# Editing a minibinder against a bacterial Aha1-like protein

A tryptophan on a beta strand marks this binding site, which also holds a phenylalanine, a tyrosine and loops rich in arginine and proline. The target is a bacterial Activator of Hsp90 ATPase homologue 1/2-like C-terminal domain-containing protein.

Target sequence: MNTNISRITINAPAAQVWNAITQPELVKQWQYGTDLITSWQAGSPIIFRNEWEGKIFEQKGTVFEFVPYSLVRYTLFAPRPDLEDAPENYLTMIYQLQETNGQTTLSIIQNDPRPRLEPATSESESTDESENSVLTALKQLVEG

Starting minibinder, 81 residues: SKKEKVEEAFKIMRRIFRRYLPGYKKKELDEYVDLLNKGVLSALVKRDPGLLDRKSPKELAEILRKHAANFDPAFADVKDN

In silico complex, binder last:
């Protein structure tokens, strides 16, 4: 089990950050055109879809928790040419929001049960991404 | 040229992916990597039209690698030696 945690602090209330990570029209903006397809009902499907040159890329899974302004949990299969679409190859994705003094810290937690690719060690965390990261795009969208 | 920069960045990305998926067929892996990177790069350039003017092929590959981790987090730690 490998866990990756990404955190970013956004100068906005939790409700605004929540809207940006859960509303498909906003997700499309900070994820560079990705279509989020879900009802956010527990037990229902969630799909992240991209299309390039007529080819469809989808990551898919199931929603487990949806606690407004606070917590999202879902599973996700990211297709990889060497992996079957089988339960042992699904990640668990968790979004956590914590608001303090008008700022919101978003944590994205990815629990990955899949066999590691050949290099090396497990890893961990990060706080702020580079200027071209997806989380930086999210911050700019919400704050700007 | 901008075309040459992109081609070199894609070469770097193919090398990275081949290193980490050595048992997979080379042609199918290259096609997967190229298509993913074309999509990500197209979206990045739309947001930042000057990106290709400012970034070297190595810098472009690093940006693409970071975005590939959004599709598969196992790639967050892969690097080009």
């Amino acid at each position: 089990m490998n866990t990756n945690i990404s955190r970013i602090t956004i100068n906005a209330p939790a409700a605004q950050v929540w809207n940006a990570i859960t509303q498909p029209e906003l997700v499309k903006q900070w994820q560079y055109g990705t279509d989020l397809i879900t009802s956010w009902q527990a037990g229902s499907p969630i799909i992240f879809r991209n299309e390039w040159e007529g080819k469809i890329f989808e990551q898919k899974g199931t929603v487990f928790e949806f606690v407004p302004y606070s917590l999202v949990r879902y599973t996700l299969f990211a297709p990889r040419p060497d992996l079957e679409d089988a339960p042992e190859n699904y990640l668990t994705m968790i979004y956590q929001l914590q608001e303090t003094n008008g700022q919101t810290t978003l944590s994205i937690i990815q629990n990955d049960p899949r066999p590691r690719l050949e290099p090396a060690t497990s890893e961990s965390e990060s706080t702020d991404e580079s200027e071209n990261s997806v989380l930086t795009a999210l911050k700019q969208l919400v704050e700007g | 040229s901008k075309k040459e920069k992109v081609e070199e960045a894609f070469k770097i990305m193919r090398r990275i992916f081949r290193r980490y998926l050595p048992g997979y067929k080379k042609k199918e892996l290259d096609e997967y990597v190229d298509l993913l990177n074309k999509g990500v790069l197209s979206a990045l350039v739309k947001r930042d039209p000057g990106l290709l003017d400012r970034k070297s092929p190595k810098e472009l590959a690093e940006i693409l690698r970071k975005h590939a981790a959004n599709f598969d987090p196992a790639f967050a730690d892969v690097k080009d030696n």

All structures and outcomes here came from computation, and none was measured. Each design was built on, and compared with, the best one so far, called the template. Edits always refer to the binder.

Design 1. K55Q replaced a loop lysine that formed a salt bridge with target E131. The edit was predicted to be neutral, and the starting design remained the template. The glutamine made no lasting contact, which suggests that the salt bridge had contributed little.

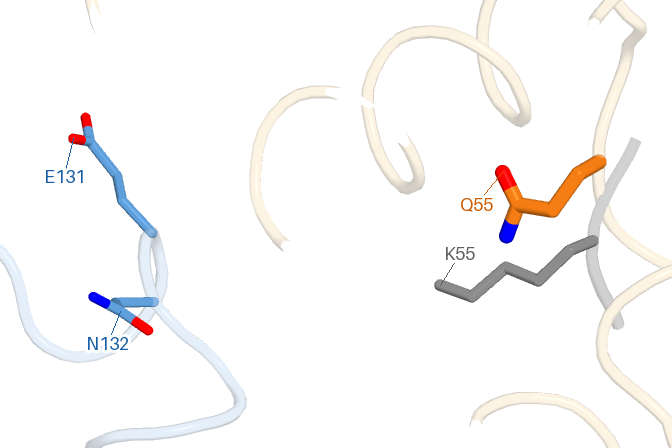
K55Q near target E131 and N132, with the old side chain in gray, the new one in orange and target residues in blue. Here and below, any dashes link polar atoms that lie close in one sampled model; the description keeps to bonds found in a majority of the models.

Design 2. Y24V changed a loop tyrosine that rested against target P81 and D82. Predicted affinity increased greatly, and this became the template. The valine still touched target P81, while binder E28 gained contact with that proline and binder Y32 with target R80. The smaller side chain may have let helix 2 settle against this target loop.

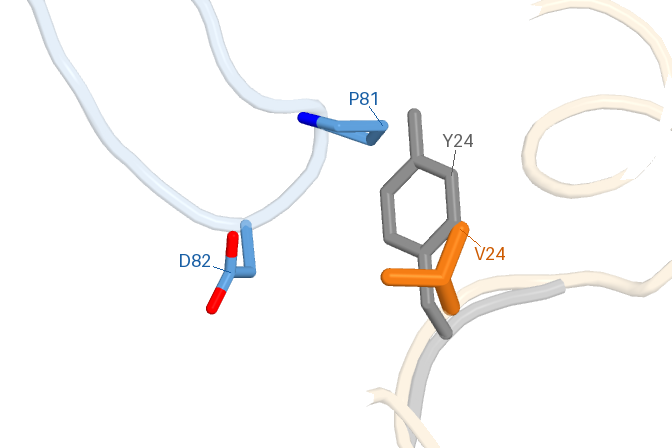
Y24V beside target P81 and D82.

Design 3. H67Y changed a helix 3 histidine lying against target Y32 and S133, and D72L changed a loop aspartate that touched target A78 and formed salt bridges with R80 and R114. The result was a large predicted loss. The binder shifted, placing the tyrosine on target V134 and the leucine on F57. Losing the charge pairing is a likely cause, though the bulkier ring could have contributed.

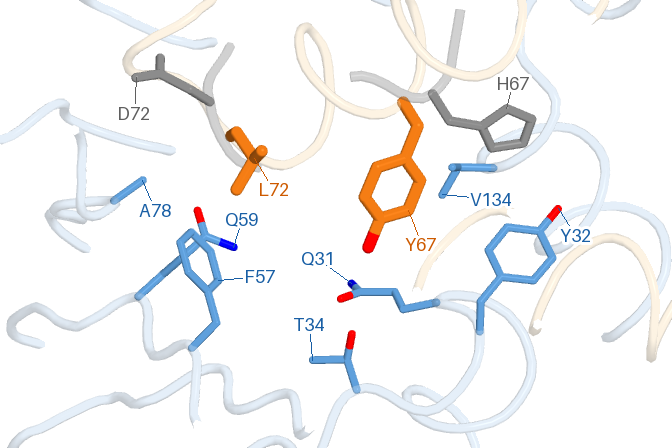
H67Y and D72L with target Y32, F57, A78 and V134.

Design 4. S42N in helix 2 and F71E in helix 3 replaced residues touching target W52 and F57, respectively. The predicted effect was strongly negative. The binder could not be placed reliably. A carboxylate is probably a poor substitute for a ring on this aromatic surface, but the two edits were not separated.

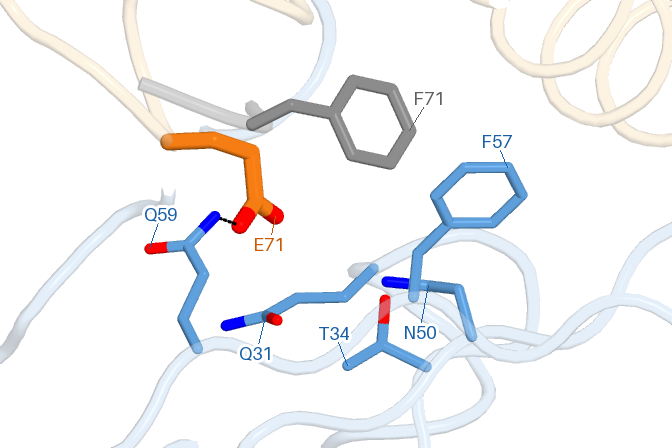
F71E among target N50, F57 and Q59.

Design 5. R19Y altered a helix 1 arginine whose backbone hydrogen-bonded to that of target A120. Predicted affinity was essentially unchanged, and the edit was not kept. The tyrosine found no stable partner, so that bond appeared dispensable.

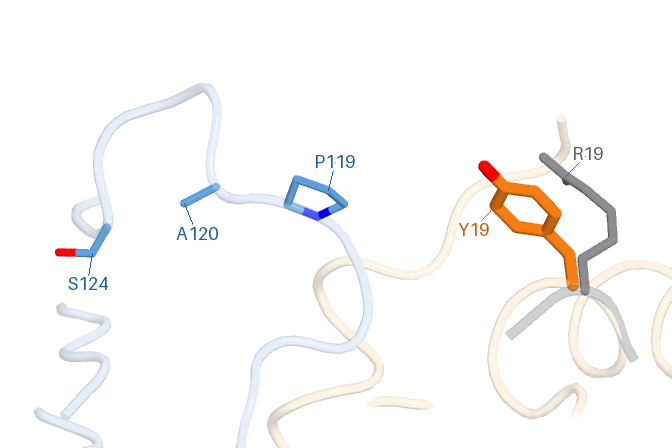
R19Y near target P119, A120 and S124.

Design 6. L36Q replaced a helix 2 leucine on target F57, while D72L again removed the aspartate beside target A78, R80 and R114. The pair was predicted to be highly deleterious. No dependable binding arrangement emerged. Both edits plausibly mismatched their surroundings, putting a polar group against a ring and a hydrocarbon between arginines.

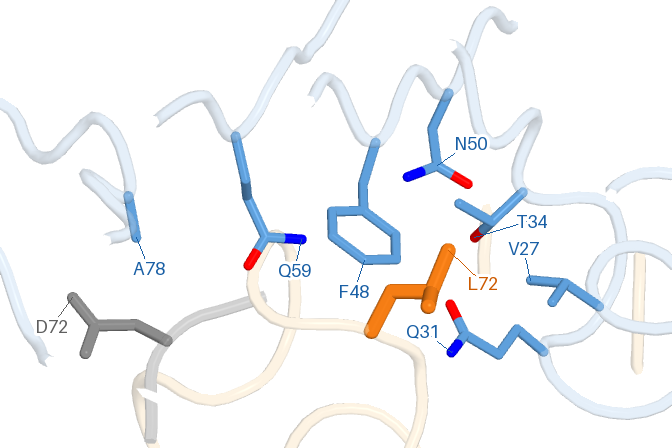
D72L laid onto the template's pose, with target N50, Q59 and A78.

Design 7. D72Q changed the same arginine-paired aspartate, and N81H changed the last residue, which grazed target S124. Predicted affinity decreased sharply. In a shifted pose, the glutamine touched target F57 and hydrogen-bonded to the P79 backbone, while the histidine brushed target E118. The salt bridges were gone, suggesting that polarity without negative charge was not enough at position 72.

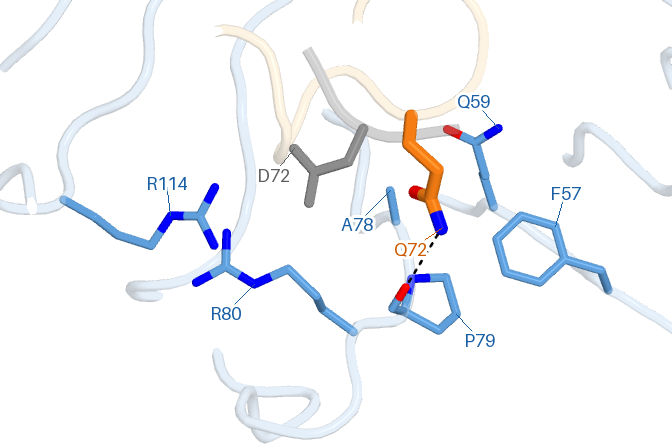
D72Q with target F57, P79, R80 and R114.

Design 8. V40I in helix 2 and V78L in the final loop enlarged two valines that had no consistent target contact. They brought a predicted gain, and both entered the template. The isoleucine lightly touched target Y32 and the leucine target L117, while binder Y32 added packing against target F57 and P79. Extra hydrophobic reach may have improved the fit, though neither edit can be credited alone.

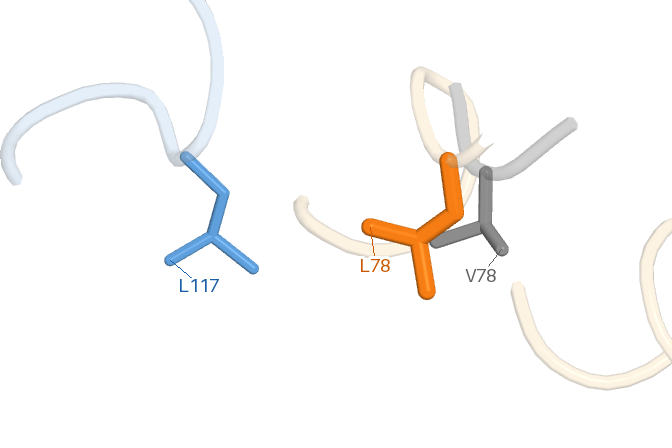
V78L next to target L117.

Design 9. K38H and A43M both fell in helix 2, where the lysine formed a salt bridge with target E53 and the alanine sat against target Y32. The predicted effect was negative. The histidine held E53 through a hydrogen bond instead, and the methionine stayed on the tyrosine, but binder L36 lost target W52. Weaker charge pairing or crowding by the methionine could be responsible.

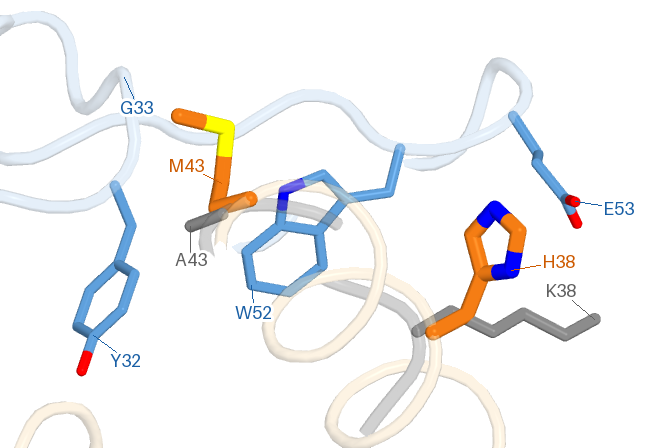
K38H and A43M with target Y32, W52 and E53.

Design 10. H67N replaced a histidine hydrogen-bonded to target Y32 and S133. F71S replaced a phenylalanine nestled among target Y32, W52 and F57, with its backbone bonded to Q59. A large predicted loss followed. The complex had no reliable geometry, perhaps because two small polar side chains could not fill the space left by the rings.

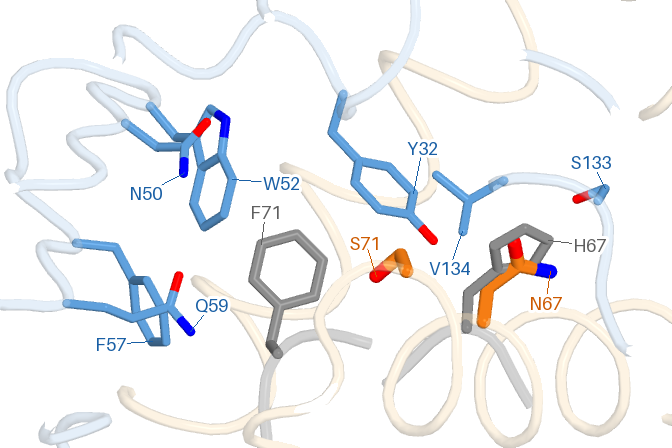
F71S and H67N laid onto the template's pose, with target Y32, W52, F57 and S133.

Design 11. F71G, on its own, removed the side chain lying among target Y32, W52 and F57. It was predicted to be strongly deleterious. The binder adopted a different pose, in which the glycine only grazed target R114. This single edit suggests that the phenyl ring anchored the binder in the aromatic patch, although glycine may also have loosened helix 3.

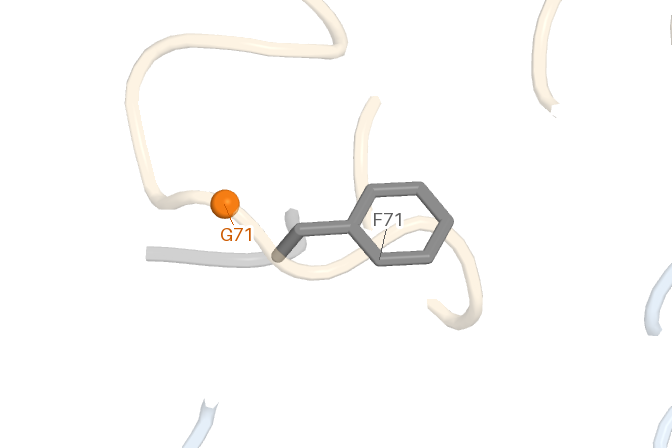
F71G, with the old binder laid onto the new pose.

Design 12. K11E changed a helix 1 lysine with no regular target partner, and L21F changed a loop leucine touching target D82. The predicted effect was neutral, so the template stood. The phenylalanine reached target R80 and L117 as well as D82, but binder F75 lost L117. The new contacts may simply have replaced old ones.

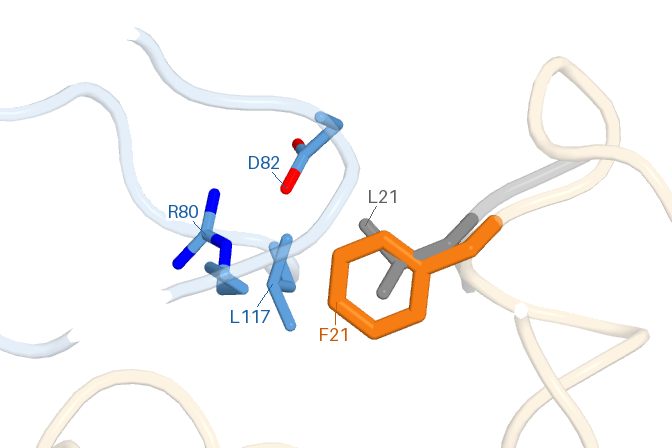
L21F with target R80, D82 and L117.

Design 13. K26E altered a helix 2 lysine without a stable contact, and P73G replaced a loop proline seated on target L91 and Q110. Predicted affinity decreased greatly. The glycine made a backbone hydrogen bond to Q110 but lost the packing. Proline probably supplied both a nonpolar surface and rigidity beside binder F71 and D72, though the charge reversal may also have mattered.

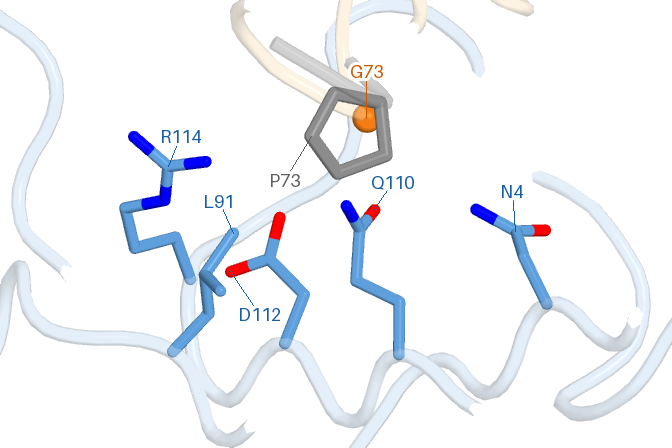
P73G near target L91, Q110 and R114.

Design 14. R54K changed a loop arginine with no persistent contact, and F75L changed a loop phenylalanine lying on target R80 and L117. Together they were predicted to be neutral, and neither was retained. The leucine only skimmed the same two residues, so an aromatic ring did not seem essential there.

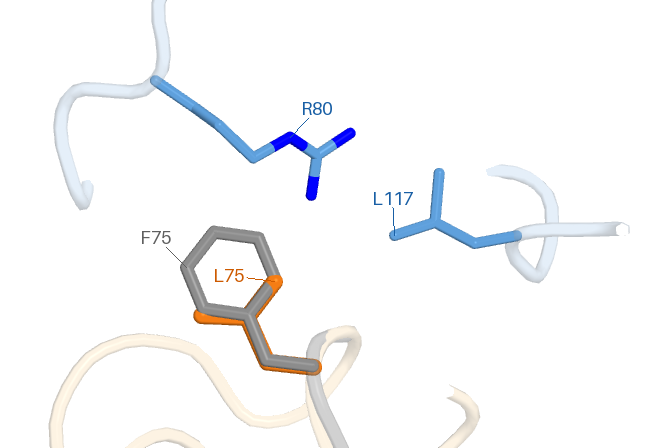
F75L beside target R80 and L117.

Design 15. L36I altered the leucine against target W52 and F57, and F75D replaced the phenylalanine on target R80 and L117. The outcome was a large predicted loss. The binder's position was too uncertain to assign contacts. Since leucine had been tolerated at 75, that position may need hydrophobic character, or the beta-branched isoleucine may have fitted helix 2 poorly.

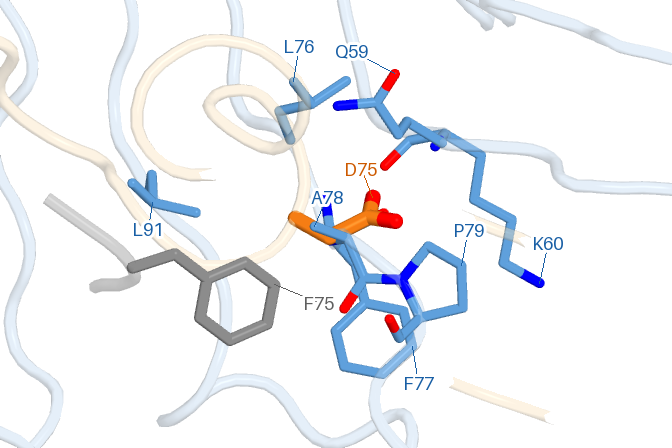
F75D laid onto the template's pose, with target A78, P79 and L91.

Design 16. L21I changed the leucine on target D82. N70I replaced a helix 3 asparagine that hydrogen-bonded to target Y32 and N132 and touched V134. Predicted affinity decreased. Both isoleucines preserved the packing, and the backbone at 70 bonded to target Q59, but the asparagine's hydrogen bonds disappeared. That loss is a plausible cause, although L21I cannot be excluded.

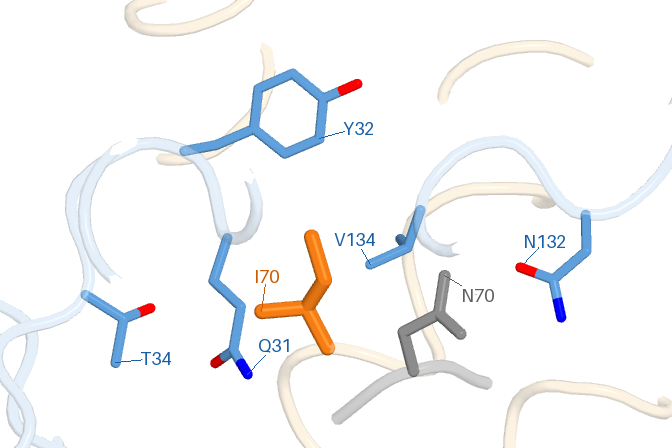
N70I among target Y32, N132 and V134.

Design 17. L29K and G39I changed helix 2 residues in glancing contact with target P81 and W52, respectively. The pair was predicted to be beneficial and was carried into the template. The lysine had no lasting partner, whereas the isoleucine packed against target N50, and binder L21 gained target R80, P81 and L117. Replacing glycine may have filled a gap or steadied the helix, but neither edit was tested alone.

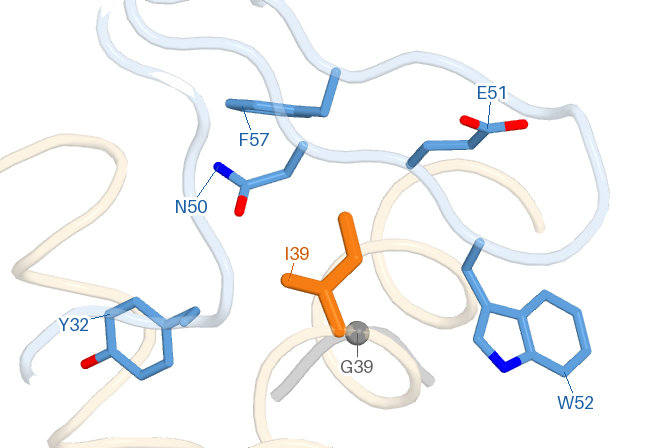
G39I with target N50, W52 and F57.

Design 18. P22S replaced a loop proline that just reached target D82. Predicted affinity stayed about level, and the template was kept. The serine made the same faint contact, consistent with a peripheral position.

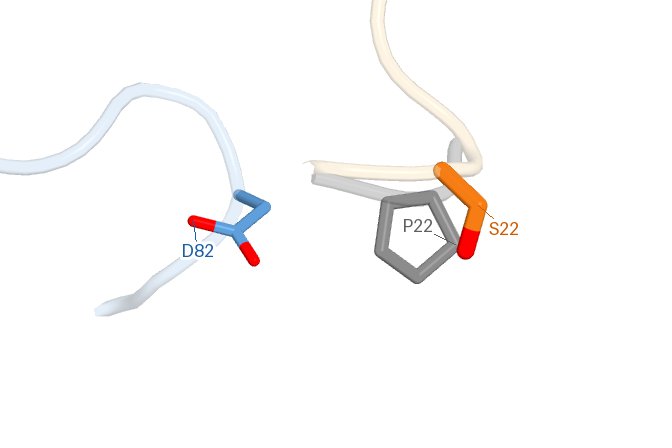
P22S next to target D82.

Design 19. L36N and K38V changed helix 2 residues resting on target F57 and W52, respectively. The predicted effect was strongly negative. The valine still met W52, but the asparagine hardly reached F57, and binder Y32 lost that ring too. As in design 6, a polar amide at 36 probably suited the aromatic surface poorly, though both designs carried a second edit.

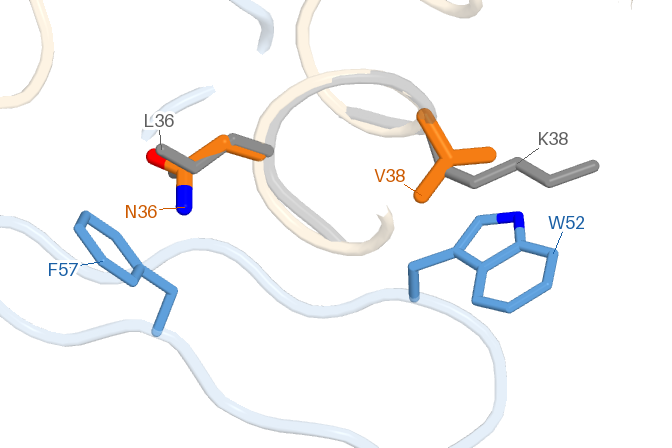
K38V and L36N with target W52 and F57.

The best overall was design 17, which carried Y24V, L29K, G39I, V40I and V78L. It showed a large predicted gain over the start, and its interface was modelled with confidence.

Final sequence: SKKEKVEEAFKIMRRIFRRYLPGVKKKEKDEYVDLLNKIILSALVKRDPGLLDRKSPKELAEILRKHAANFDPAFADLKDN

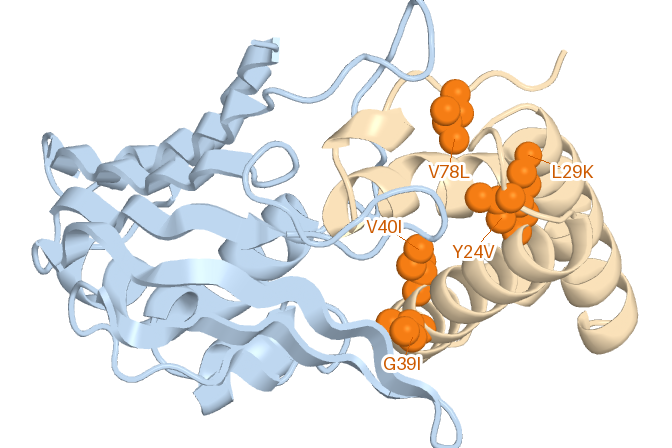
The final complex, with the target in pale blue, the binder in pale orange and side chains that differ from the start as orange spheres.

For this target, the predictions favor a binder built around three consecutive residues: an aromatic F71 against target Y32 and F57, an acidic D72 between target R80 and R114, and a rigid P73 on target L91 and Q110. Every design that altered one suffered a large predicted loss, although only F71 was tested alone. Nearby, they favor keeping binder H67 and N70, which hydrogen-bond to target Y32.

Around this core, the predictions favor hydrophobic side chains of suitable size: a compact valine at binder position 24 against target P81, leucine at 36 against target F57, and phenylalanine or leucine at 75 near target L117. Isoleucines at 39 and 40 and leucine at 78 arrived in paired edits with predicted gains. The changes to avoid, judging mostly from paired edits, are removing the ring at 71, the charge at 72 or the proline at 73, and placing polar or charged side chains at 36 or 75.